The nanobody studied here covers a patch of β-strands and neighboring loops on an exoglucanase/xylanase from Streptomycetaceae. All structures and binding outcomes below are computational predictions, not experimental measurements.

Target sequence, possibly one domain of the enzyme: MRPSYGTSVWQDGFTADVTVSDTGSSPVDGWKVAFALPSGQRITHAWNAAVSPASGSVTAGNAAHNASIAPGGQVSFGLQGTYSGSFTKPAPFSLNGTSCTTA

Starting nanobody: DVQLVESGGGLVQAGGSLGLSCAASGTIGRLIFMGWYRQAPGKQREMVATSFSDGYLYYADSAKGRFTISRDNAKNTVYLQMNSLKPEDTAVYYCNYKGQYSPSYFPHYWGQGTQVTVSS

Predicted starting complex, target first:
């Protein structure tokens, strides 16, 4: 599994577009994406996923409409958040308990 | 393409009020959010308020209690009512829009900005 984390960053705030690809041969039905937010970051809202907690080790679970990922397919969700200090991207990511290779 | 047209900026005295509006047109996707950012001279652009399609509203600490964001979905228009304005609110205010066009494509669009000047 390979995550993509594209960001737009402003003073004290950011949005992130997260894409997770199913590189395996089996479909995924129901997904949870886990990642560790860098210190000082806090999620204020999310779309296409239910995200909790708002900081630290975070899990994003599928919405009703995007629970299925075909083999070779992908799913995307988004975050809005705040940060203090320098902005950095989270790592590592996992999908349904399986660690993803980060770039 | 999405076009954002802002209006309502201008000069106002401290303690006064000003209403901003921003209409989105063009190829509108499924709305994720519309909102307002601002940039004062010599400062970075900062979040002010965001209205999400699911009803969640975000306000920066500097805006809470004074500013109200609202949206008219039929018109694809977002509003920012600014009350109790202070000279520190002087900035260019930018409308933004994020819409989803496919499962993995939800671009972010910006308006040209409208100037708000609060005199003491």

Numbering is sequential along each chain and follows no antibody scheme. Mutations are always in the nanobody, and each mutant is built from and compared with the incumbent, the best design so far.

## Positions 52 and 106

What follows from F to P at position 52 with F to Y at position 106? In CDR2, F52 lies against target H45, W47 and Q80; in CDR3, F106 meets target D17, S76 and F77.

The mutant ranks far worse and has no reliable placement. Proline may remove a central contact and strain the backbone, though either mutation could be responsible.

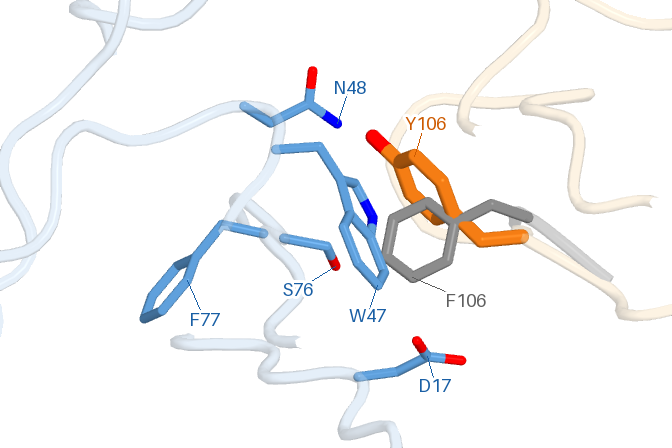
F to Y at position 106, overlaid on the earlier pose near target D17, S76 and F77, with the old side chain gray, the new orange and target residues blue. In every panel, a dashed line is a polar contact in that particular model; a bond that most other predictions lack is treated as absent in the text.

## Position 56

How does Y to H at position 56 fare? This CDR2 tyrosine touches target T44 and H45 and hydrogen-bonds to the T44 backbone.

Computed binding goes down. Histidine reaches only target H45, and its smaller, more polar ring probably makes a poorer cover.

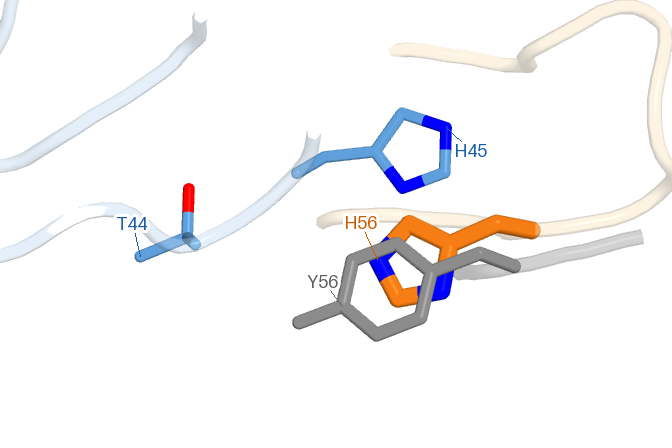
Y to H at position 56, beside target T44 and H45.

## Position 54

D54 in CDR2 hydrogen-bonds to target H45. What does D to Y at position 54 do?

It is predicted to be severely damaging, leaving the docking uncertain. A bulky ring probably cannot replace a short carboxylate as the histidine's partner.

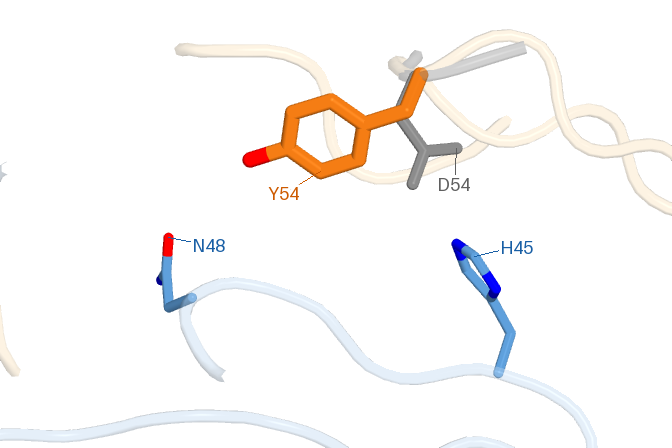
D to Y at position 54, overlaid on the earlier pose near target H45.

## Position 52

What about F to D at position 52, where the ring meets target H45, W47 and Q80?

The modelled interaction gets much weaker, and no dependable pose emerges. Aspartate likely leaves a gap and puts charge against the target's tryptophan.

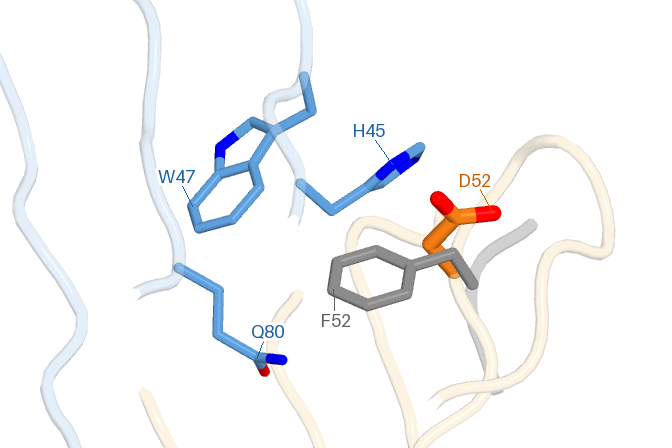
D replacing F at position 52, overlaid on the earlier pose by target H45, W47 and Q80.

## Positions 104 and 106

In CDR3, S104 hydrogen-bonds to target Q74, while F106 rests on target D17, S76 and F77. What comes of S to A at position 104 with F to Q at position 106?

The mutant ranks better and becomes the incumbent. A104 nestles against target Q74 and V75, its backbone bonding to S76. Q106 hydrogen-bonds to target N48 and the S76 backbone. A closer fit along this strand may explain the pair's gain.

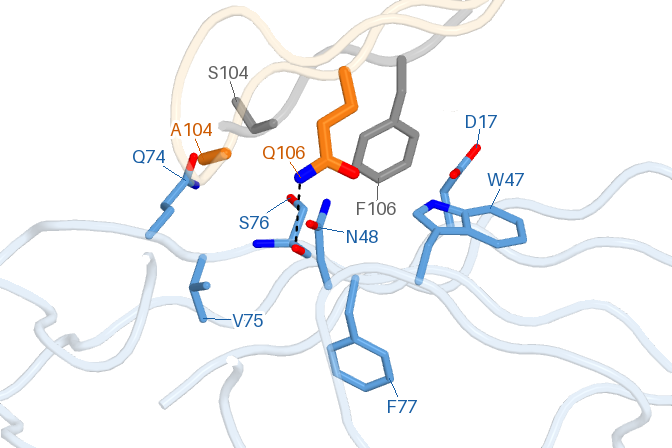
S to A at position 104 and F to Q at position 106, near target N48, Q74, V75 and S76.

## Position 57

L57 in CDR2 has no lasting target contact. Does L to I at position 57 matter?

Computed binding is essentially unchanged, so the incumbent stays. Isoleucine likewise leaves the target alone.

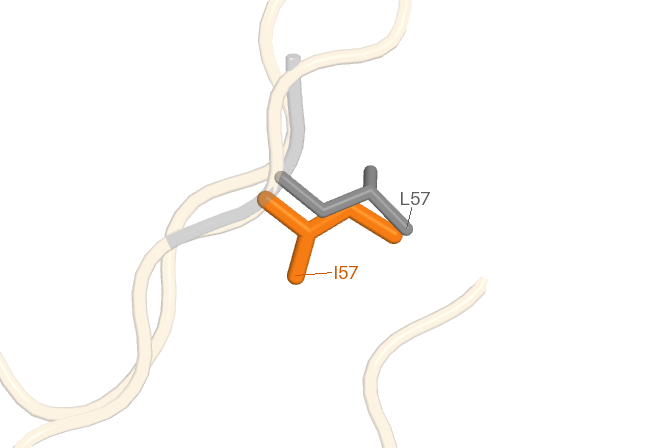
L to I at position 57, with no target residue close enough to draw.

## Positions 32 and 56

I32 in CDR1 leans on target W47, and Y56 on target H45. What happens with I to Y at position 32 and Y to W at position 56?

Computed binding drops sharply, with no trustworthy pose. Either larger ring might crowd the interface.

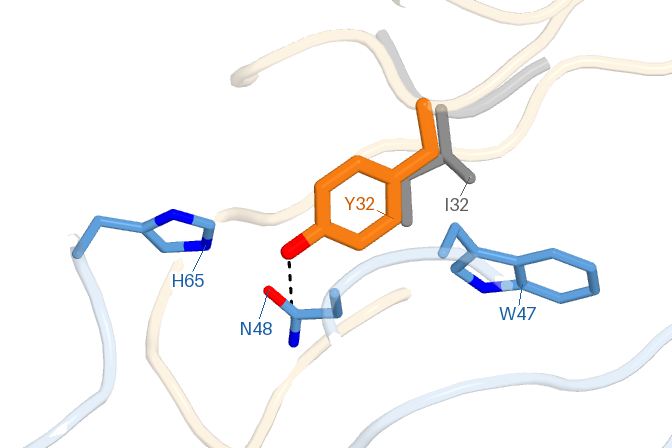
I to Y at position 32, near target W47, N48 and H65.

## Positions 52, 58 and 100

How do F to Y at position 52, Y to H at position 58 and Q to E at position 100 combine? F52 touches target H45, W47 and Q80, Y58 touches target Q80, and Q100 in CDR3 hydrogen-bonds to target N48.

The set is predicted to be tolerated, without displacing the incumbent. Y52 keeps the ring's contacts and, like H58, bonds to target Q80; E100 bonds to target N48 and H65. The added hydrogen bonds may merely replace bonds to water.

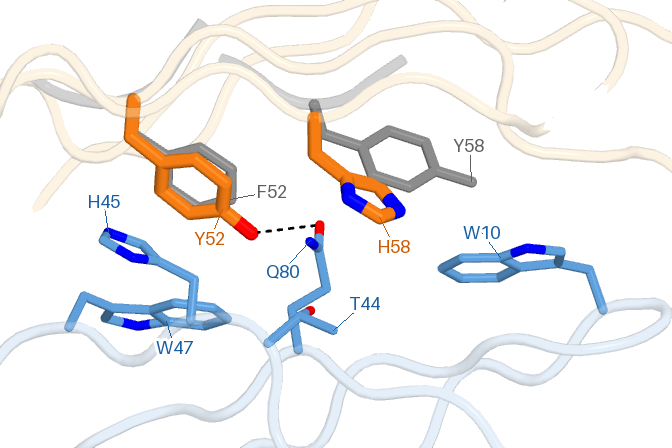
F to Y at position 52 and Y to H at position 58, near target H45, W47 and Q80.

## Position 32

What does I to F at position 32 do, given that I32 sits against target W47?

The modelled interaction gets weaker. F32 touches target W47 and N48, while nanobody Q100 and Q106 lose their hydrogen bonds to N48. The ring seems to intrude on a polar site.

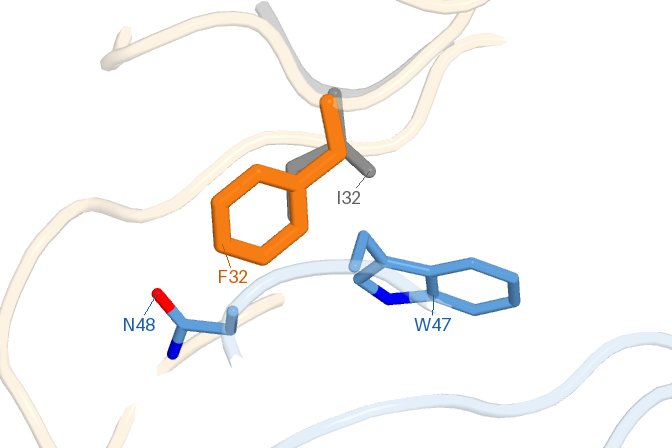
I to F at position 32, beside target W47 and N48.

## Positions 52, 54 and 103

F52 meets target H45, W47 and Q80, D54 bonds to target H45, and P103 in CDR3 pairs backbones with target S76. What results from F to Y at position 52, D to Q at position 54 and P to S at position 103?

The mutant ranks far worse, and its placement is doubtful. Y52 appears earlier in a tolerated set, so suspicion falls on the other mutations.

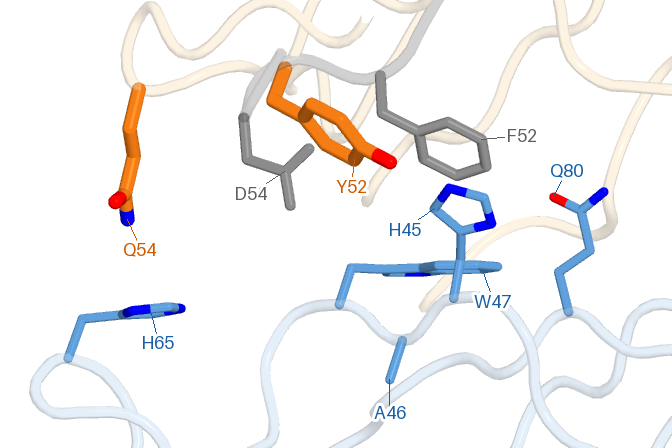
F to Y at position 52 and D to Q at position 54, near target H45, W47 and Q80.

## Positions 32, 33 and 52

I32, its CDR1 neighbor F33, and F52 all touch target W47. How do I to V at position 32, F to L at position 33 and F to V at position 52 fare?

Computed binding goes down steeply. V32 and L33 still reach target W47, but V52 keeps only H45. Together, the smaller side chains probably enclose the tryptophan too loosely.

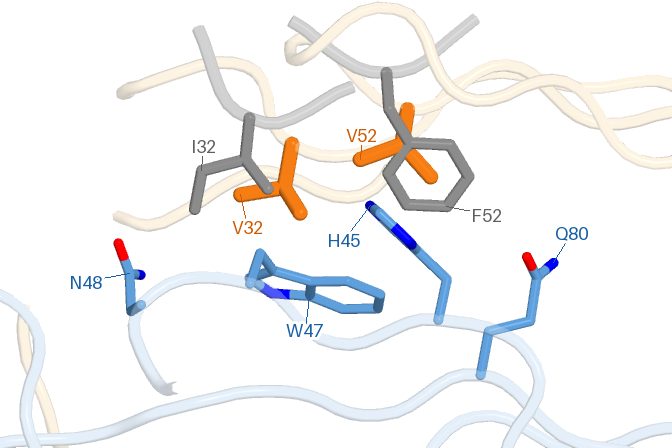
I to V at position 32 and F to V at position 52, near target H45 and W47.

## Positions 56 and 106

Y56 rests on target H45, and Q106 bonds to target N48 and the S76 backbone. What follows from Y to F at position 56 with Q to F at position 106?

The mutant ranks about level, and the incumbent remains. F56 retains target H45, while F106 lies on target D17 and S76. Unless the effects cancel, neither the tyrosine hydroxyl nor the glutamine's bonds seem essential.

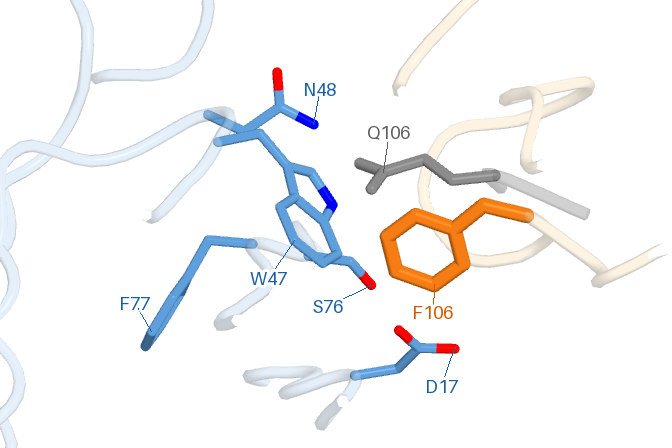
Q to F at position 106, near target D17, N48 and S76.

## Position 103

P103 makes a backbone hydrogen bond with target S76. What does P to L at position 103 bring?

It is predicted to be advantageous and is carried forward. Leucine preserves that bond and adds contact with target V75, so extra nonpolar burial is the likely reason.

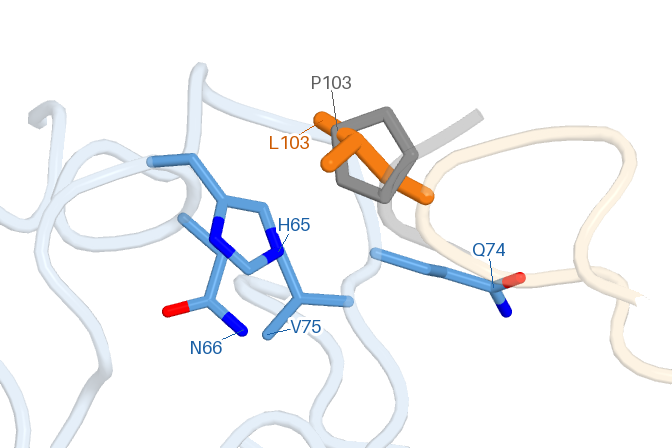
P to L at position 103, near target Q74 and V75.

## Positions 56, 58 and 108

What comes of Y to F at position 56, Y to E at position 58 and H to T at position 108? In the incumbent, Y56 touches target H45 and bonds to the T44 backbone, Y58 lies on target T44 and Q80, and H108 in CDR3 grazes target S8 and T15.

The modelled interaction gets stronger, giving a new incumbent. F56 keeps target H45, E58 hydrogen-bonds to target T44 and Q80, and T108 makes no persistent contact. Glutamate plausibly suits these polar partners, though its contribution is not isolated.

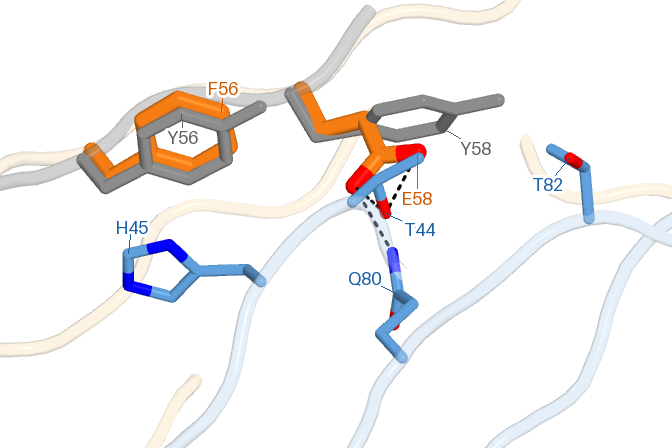
Y to F at position 56 and Y to E at position 58, near target T44, H45 and Q80.

## Positions 33, 54 and 100

F33 covers target T15 and W47, D54 bonds to target H45, and Q100 to target N48. What happens with F to R at position 33, D to E at position 54 and Q to R at position 100?

Computed binding falls heavily, and no convincing complex appears. Charge beside the target's tryptophan or an overlong acid could be at fault, as could R100.

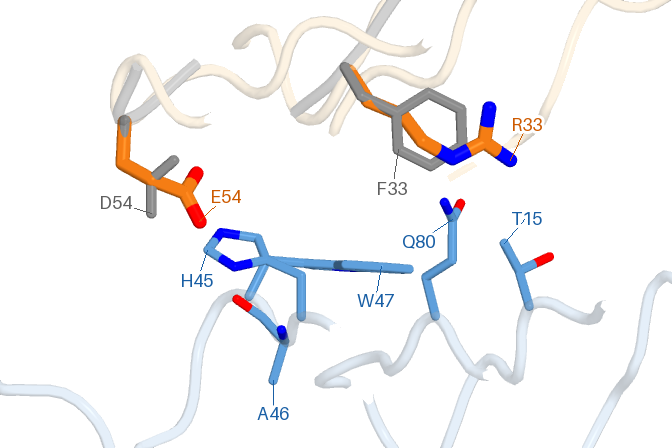
F to R at position 33 and D to E at position 54, overlaid on the earlier pose near target T15, H45 and W47.

## Positions 33 and 104

How do F to Y at position 33 and A to P at position 104 fare? F33 touches target T15 and W47; A104 touches target Q74 and V75 and bonds to S76.

The mutant ranks worse. Y33 loses target T15, P104 trades target V75 for T19, and nanobody L103 loses its backbone bond to target S76. Proline may distort the loop, but the added hydroxyl could also contribute.

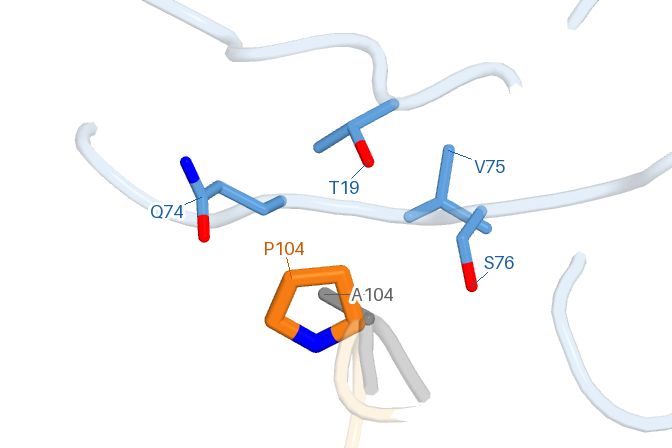
A to P at position 104, near target T19, Q74, V75 and S76.

## Positions 32, 54 and 98

I32 touches target W47, D54 bonds to target H45, and K98 in CDR3 lies along target W47 while forming a salt bridge with target D17. What results from I to K at position 32, D to H at position 54 and K to W at position 98?

The combination is predicted to be very damaging, with no credible pose. Several chemical matches are probably disrupted at once.

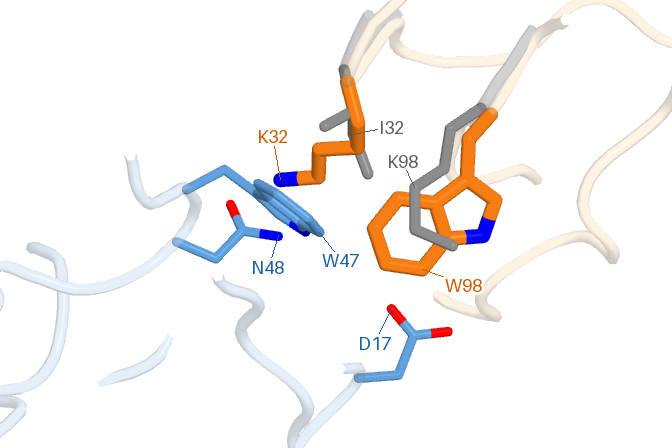
I to K at position 32 and K to W at position 98, overlaid on the earlier pose near target D17 and W47.

## Positions 58, 98 and 106

What about E to Y at position 58, K to Y at position 98 and Q to M at position 106? E58 bonds to target T44 and Q80, K98 pairs with target D17, and Q106 now bonds to target D17, W47 and the F77 backbone.

Computed binding goes down. Y58 merely touches target Q80, Y98 swaps the salt bridge for a hydrogen bond, and M106 rests on target S76 and F77. The combined loss of polar pairing likely matters.

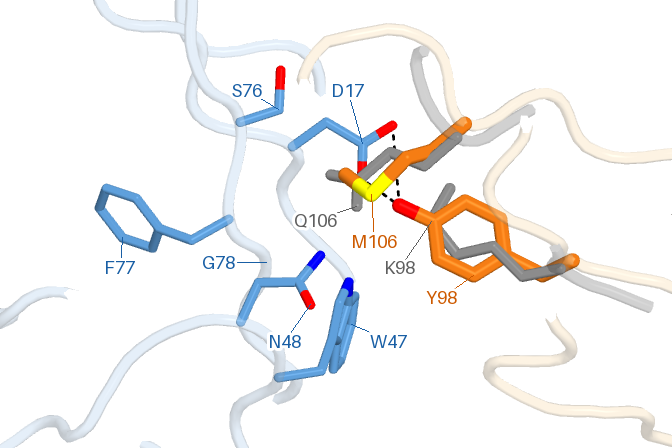
K to Y at position 98 and Q to M at position 106, near target D17, W47, S76 and F77.

## Position 33

F33 spans target T15 and W47. What does F to T at position 33 do?

The modelled interaction gets far weaker. Threonine holds no stable target contact, and nanobody R30 loses its bond to target N48. The small side chain probably leaves a hollow beside the tryptophan.

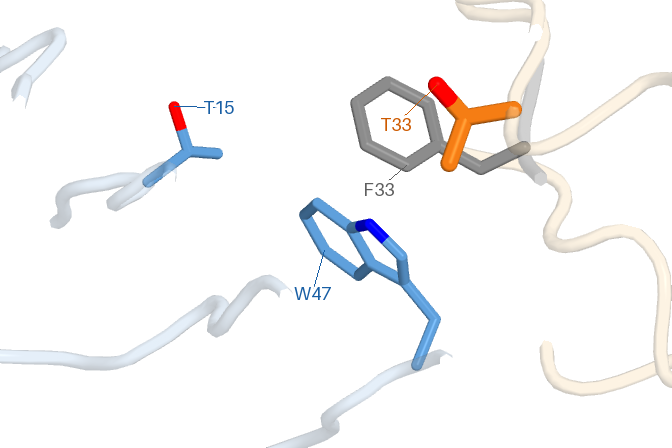
F to T at position 33, beside target T15 and W47.

## The design and its target

The best design carries F56, E58, L103, A104, Q106 and T108. It ranks far better than the start, with a confidently predicted interface.

Final nanobody: DVQLVESGGGLVQAGGSLGLSCAASGTIGRLIFMGWYRQAPGKQREMVATSFSDGFLEYADSAKGRFTISRDNAKNTVYLQMNSLKPEDTAVYYCNYKGQYSLAYQPTYWGQGTQVTVSS

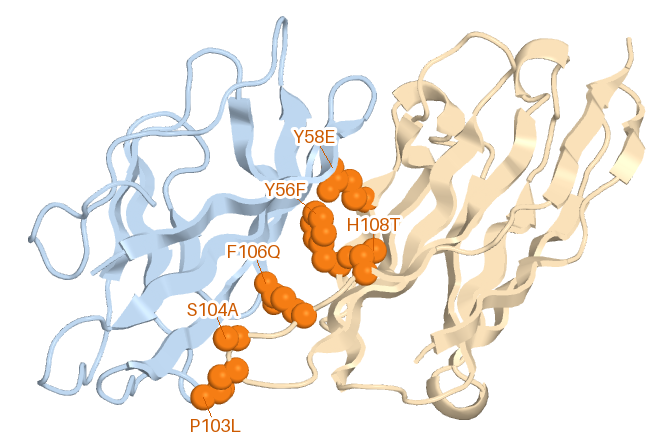
The whole final complex, with the target pale blue, the nanobody pale orange and side chains that differ from the start as orange spheres.

The predictions favor a close nonpolar collar around target W47: isoleucine at nanobody position 32, phenylalanine at 33 and an aromatic ring at 52. Around it, they favor K98 paired with target D17, D54 and a six-membered ring at 56 against target H45, and, more tentatively, E58 bonded to target T44 and Q80. Along target Q74 to S76, they favor leucine at 103 and alanine at 104 with their backbone bonds intact, while 106 accepts glutamine or phenylalanine. Framework residues Y37 and M47 remain against target W10, though neither is tested.

They disfavor shrinking or charging the collar, placing a ring at 32, and putting histidine at 56. Every mutant that replaces D54 or K98 ranks worse, although only D to Y at position 54 is tested alone.